Target, a DUF1330 domain-containing protein from Pseudomonadota: MAAYVIGALTVHHTDWQQEYGAKMPALIQKHGGKLLARAPAGQLEGEALLHGLTVMIEFPTQAQAQAWHADPEHLPLRKLRQGGSHMDMMLVDGL

Starting binder, a nanobody (VHH): EVQLLESGGGEVQPGGSLRLSCAASGFTIRYNEMSWYRQAPGKQREWVSTIDGRDRTFYAESVKGRFTISRDNAKNTLYLQMSSLRAEDTAVYYCAKADYNASNPYLDSMSWGQGTLVTVKP

Residues are numbered sequentially along each chain, not by an antibody scheme. Nothing here is measured; every structure and every effect is predicted.

The site spans strands, loops and a helical surface. The binder's framework residues Y37 and W47 meet target loop residues H12 and H13, while CDR1 and CDR2 together cover target T10, H12, H51, G52, H86 and D88. CDR3 reaches target strand residues V11, R38 and L53 and helical residues Q17, Y20, G21 and P25. Each round edits the template, the best design so far, which at first is the starting binder.

## Round 1

Predicted binding after T50→N and R56→Q is worse than that of the template. In CDR2, T50 rests against target H12 and R56 forms a salt bridge with target D88. Neutral glutamine cannot keep that charge pair, but the variant has no reliable pose to show which edit matters. Both are dropped.

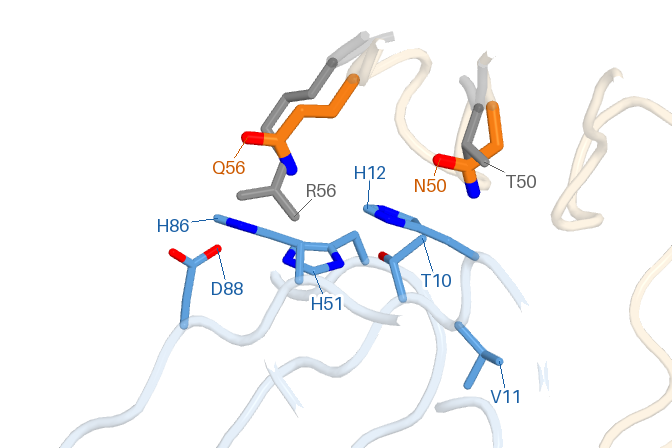
T50→N and R56→Q near target H12, H86 and D88, with old side chains gray, new ones orange and target residues blue. The close-ups each come from a single predicted structure, whose polar contacts are dashed; the description keeps to bonds found in a majority of the models.

## Round 2

D52→P seems to leave predicted affinity intact. This CDR2 residue trades contact with target T10 for target H51, and binder T50 moves from target H12 to T10. The gains and losses may cancel, and the template stays.

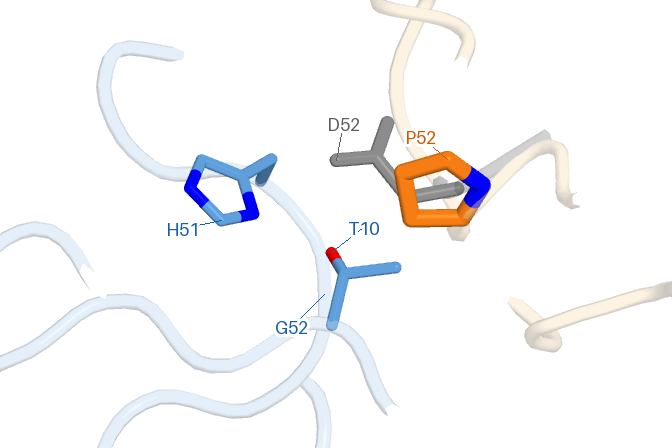
D52→P near target T10, H51 and G52, with the old binder laid onto the new pose.

## Round 3

On this prediction, G53→R would make binding essentially no different. The CDR2 glycine only grazes target H51, whereas arginine reaches target P40. A long side chain apparently fits here without adding much, so it is not kept.

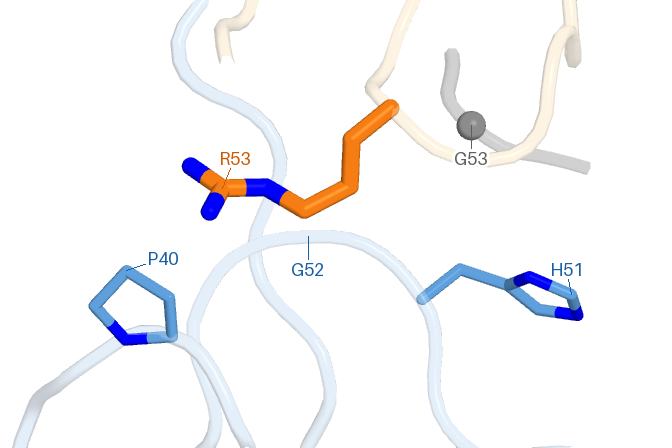
G53→R beside target P40, H51 and G52.

## Round 4

With Y100→T and D108→L, computed binding is worse than the template's. In CDR3, Y100 lies against target V11 and L53, while D108 hydrogen-bonds to target Q17 and pairs with the charge of target R38. The edits remove both an aromatic ring and a carboxylate. Either loss could matter, but no dependable pose emerges, and both edits are discarded.

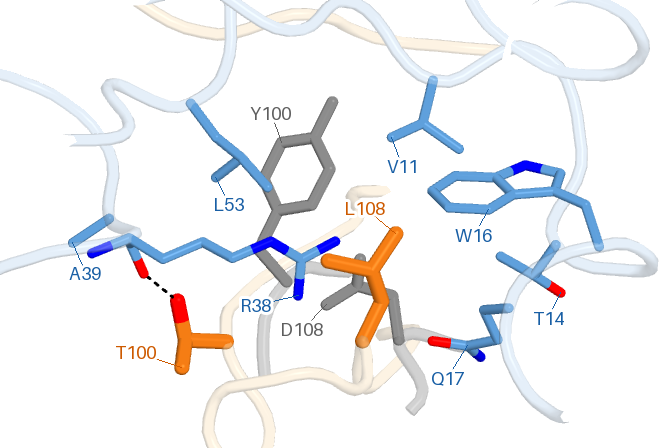
Y100→T and D108→L among target V11, Q17, R38 and L53.

## Round 5

Y106→W seems to enhance predicted affinity. The CDR3 tyrosine covers target Y20, G21 and P25; tryptophan keeps these and adds target M24, I28 and L35. Its larger ring system probably buries more of this mostly nonpolar patch, where the target's glycine leaves room for a flat ring to lie close. W106 enters the template.

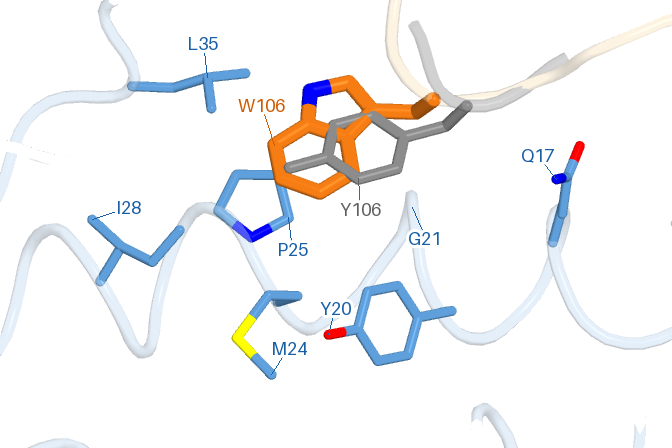
Y106→W against target Y20, G21, M24, P25, I28 and L35.

## Round 6

As modelled, G53→Y, R54→Y, L107→W and D108→K would make binding weaker. Both CDR2 tyrosines touch target H51, and Y54 hydrogen-bonds to the backbone of target A48 and L49. In CDR3, L107 meets target Q17, whereas W107 also reaches target L9, W16, R38 and L53. K108 gives up target Q17 and R38 for V11.

The pose shifts, and binder E33, Y37 and T50 lose packing against the target. The new contacts may not repay the ones they displace. The template is unchanged.

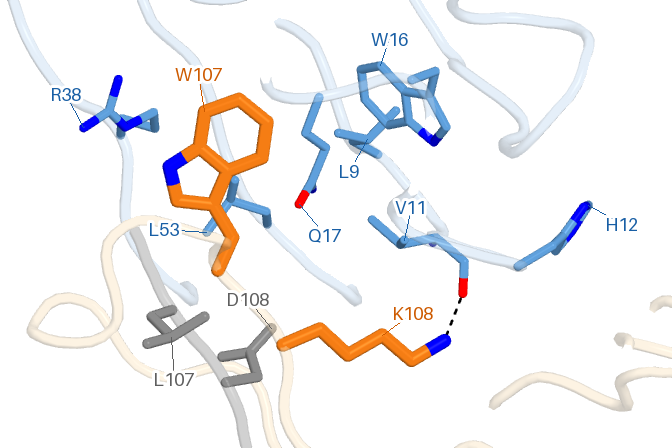
L107→W and D108→K near target V11, W16, Q17 and R38, with the old binder laid onto the new pose.

## Round 7

Expected binding after R56→K and D108→S is on par with that of the template. The salt bridges to target D88 and R38 both disappear, but K56 hydrogen-bonds to target H86 and S108 keeps the bonds to target Q17. Neither charge pair appears essential when these polar contacts remain. The template retains R56 and D108.

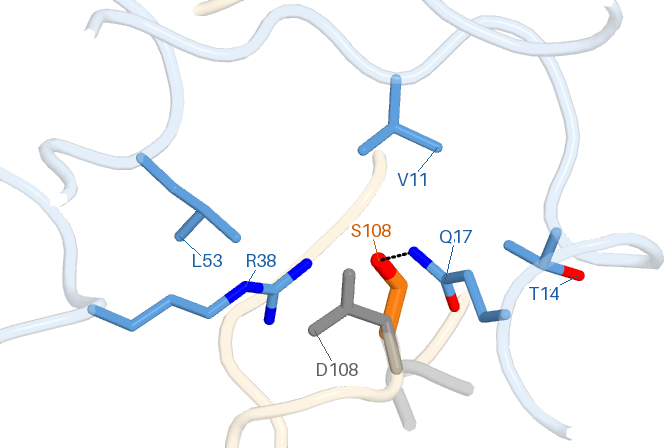
D108→S beside target Q17 and R38.

## Round 8

Together, D52→H, F58→N, Y100→Q and D108→T seem to diminish computed affinity. H52 gains a hydrogen bond to target T10, and T108 bonds to target Q17 and R38, though without a salt bridge. F58 had covered target H12 and H86, whereas N58 merely brushes H86. Q100 leaves target P40 and L53, touching R38 and A39. Losing two aromatic rings may outweigh the polar gains, although no edit is isolated. None is kept.

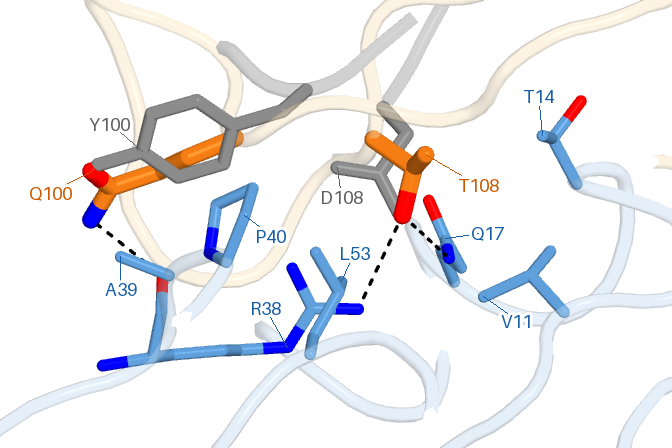
Y100→Q and D108→T among target Q17, R38, A39, P40 and L53.

## Round 9

On this prediction, E33→L, G53→H, F58→Y and D108→Y would make binding much weaker. Leucine in CDR1 lacks the carboxylate of E33, a residue that hydrogen-bonds to the backbone of target V11. The other edits add bulk near target H51, H12 and Q17, respectively. The variant cannot be placed with confidence, so the cause remains open and the template stands.

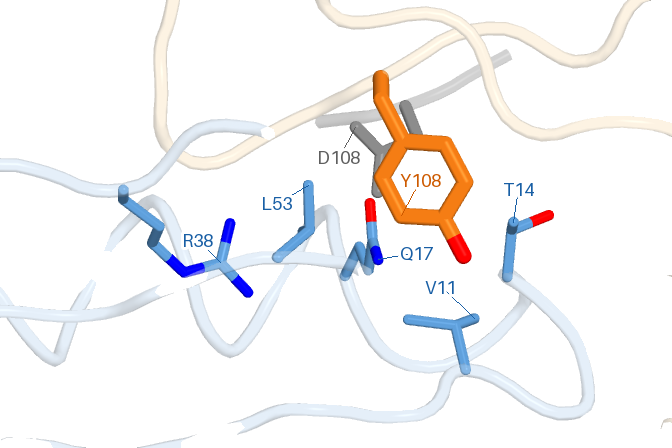
D108→Y near target T14, Q17 and R38.

## Round 10

Modelled binding after Y100→P and W106→F falls below the template's. P100 keeps target P40 and L53 but loses A39, and F106 touches the same target residues as tryptophan. The contacts explain little, though smaller rings may bury less surface. Neither edit is adopted.

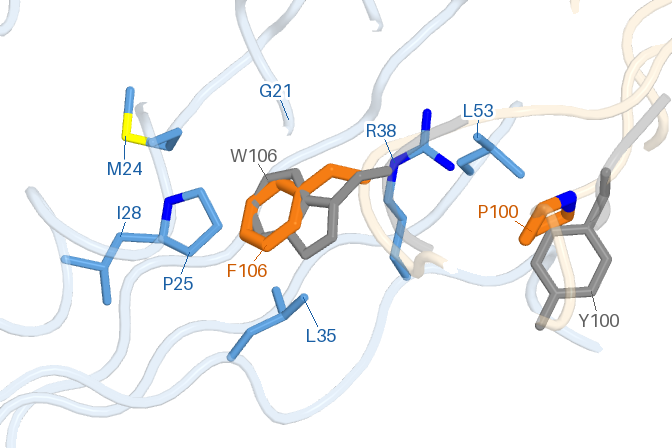
Y100→P and W106→F near target M24, I28, L35 and L53.

## Round 11

F58→L with P105→Q seems to diminish predicted affinity greatly. In the template, F58 lies against target H12 and H86, while P105 in CDR3 touches target L35 and R38 and bonds to R38 through its backbone. The edits remove an aromatic face and a restraint on the loop. With no trustworthy pose, their effects cannot be separated, and both are dropped.

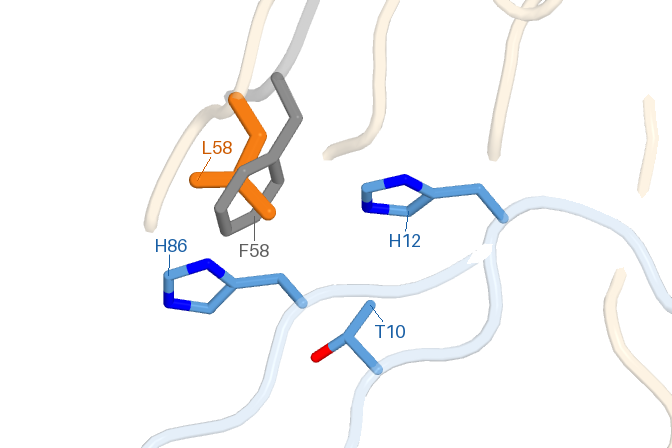
F58→L beside target T10, H12 and H86.

## Round 12

As computed, R54→G and F58→Y would leave binding much the same. G54 replaces arginine's packing against target H51 with a backbone hydrogen bond. Y58 keeps target H12 and H86 and adds T10, suggesting that another aromatic ring can serve here. The template does not change.

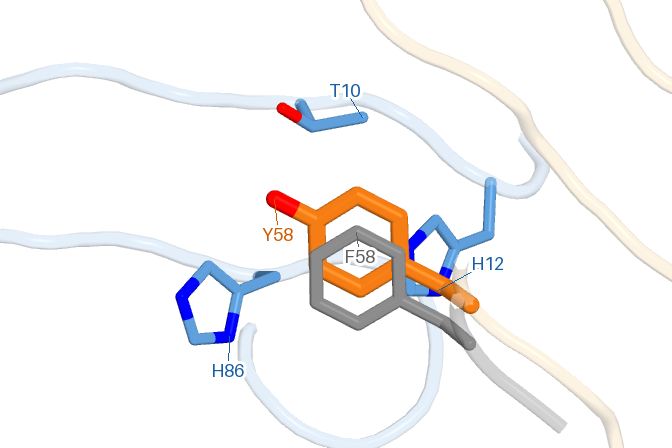
F58→Y beside target T10, H12 and H86.

## Round 13

Predicted binding after R54→G and A98→L is far better than that of the template. G54 scarcely meets target H51, but binder R56 now packs there, and binder D52 gains a hydrogen bond to target T10. In CDR3, L98 touches target V11 as alanine did, with more nonpolar surface to offer.

Leucine may fill that space better while glycine lets CDR2 settle. Since R54→G brought no gain alongside F58→Y, the benefit may require leucine or the pair, but neither is tested alone. Both enter the template.

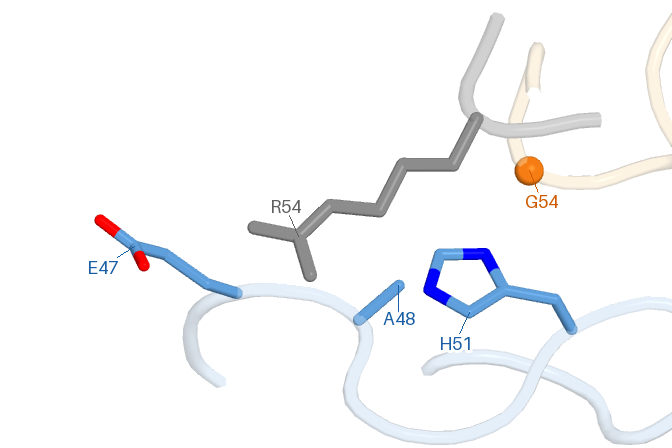
R54→G near target E47, A48 and H51.

## Round 14

G54→E seems to leave modelled affinity intact. Glutamate reaches target A48 and H51, where glycine made little contact, while binder D52 loses its packing against target T10. Position 54 appears tolerant, and glycine stays.

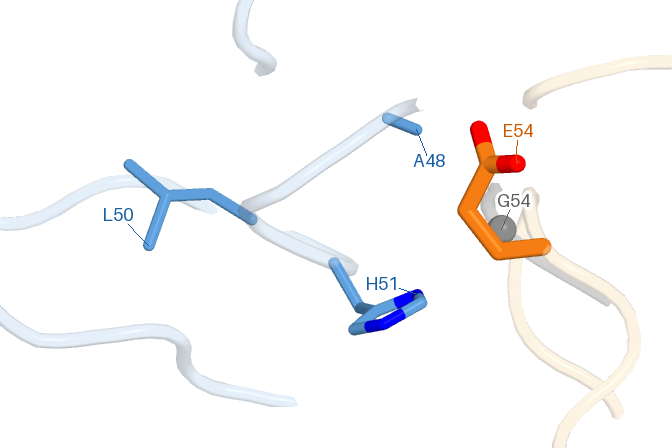
G54→E beside target A48, L50 and H51.

## Round 15

On this prediction, F58→L would make binding weaker. Leucine keeps target T10 and H86 but loses H12. This single edit suggests that a flat aromatic ring spans the two histidines better than a branched aliphatic chain does. F58 remains.

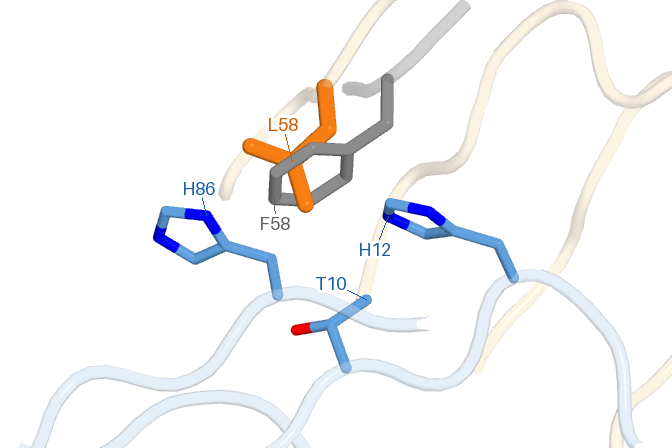
F58→L among target T10, H12 and H86.

## Round 16

Computed binding after E33→I, D52→N, G53→S and Y100→P is better than the template's. I33 gives up glutamate's contacts with target V11 and rests against target T10 and G52. N52 preserves the hydrogen bond to target T10, and S53 adds one to the backbone of target G52. P100 retains only target L53, while binder R56 turns from target H51 to H86.

Removing two charges may make this surface easier to bury, and the added bond may help, but no edit earns individual credit. All four are carried forward.

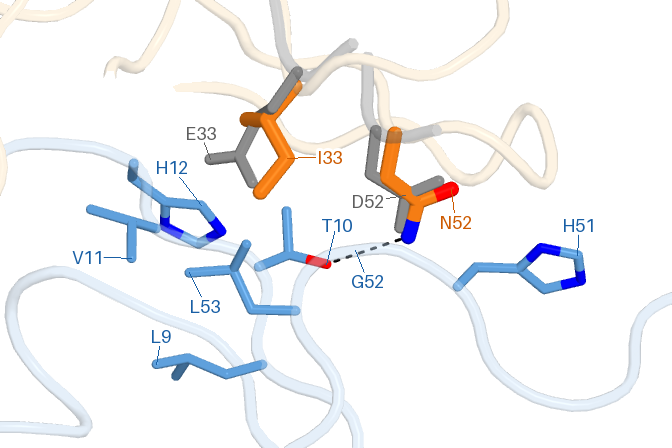
E33→I and D52→N near target T10, V11, H51 and G52.

## The resulting binder

The best design overall comes from round 16 and carries E33→I, D52→N, G53→S, R54→G, A98→L, Y100→P and Y106→W. It is predicted to bind far better than the start, with a confidently modelled interface.

Its sequence: EVQLLESGGGEVQPGGSLRLSCAASGFTIRYNIMSWYRQAPGKQREWVSTINSGDRTFYAESVKGRFTISRDNAKNTLYLQMSSLRAEDTAVYYCAKLDPNASNPWLDSMSWGQGTLVTVKP

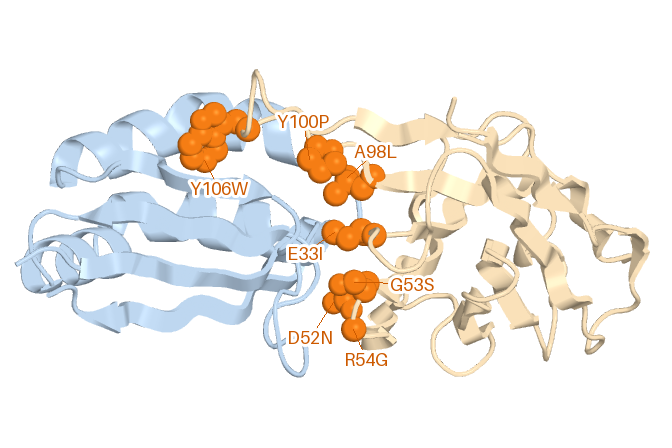
The whole final complex, with the target pale blue, the binder pale orange and side chains that differ from the start as orange spheres.

The predictions favor two aromatic anchors on the binder, each supported by a single edit: tryptophan at 106 for the patch around target M24, I28 and L35, and a ring at 58 across target H12 and H86. They also favor leucine at 98, against target V11, in combination with glycine at 54. Uncharged I33, N52 and S53 around target T10 and G52 are supported only as a group with P100.

Around these, binder Y37, W47 and T50 hold the target's H12–H13 loop, R56 meets target H86 and D88, and P105 meets target L35 and R38. Position 108 appears to suit a small polar residue that bonds to target Q17.

The clearest edit to avoid is leucine at 58. Larger residues at 108, glutamine at 105, and N50 with Q56 also accompany weaker predicted binding, though only in combined edits. Longer side chains tried alone at 53 and 54 add contact without any predicted gain.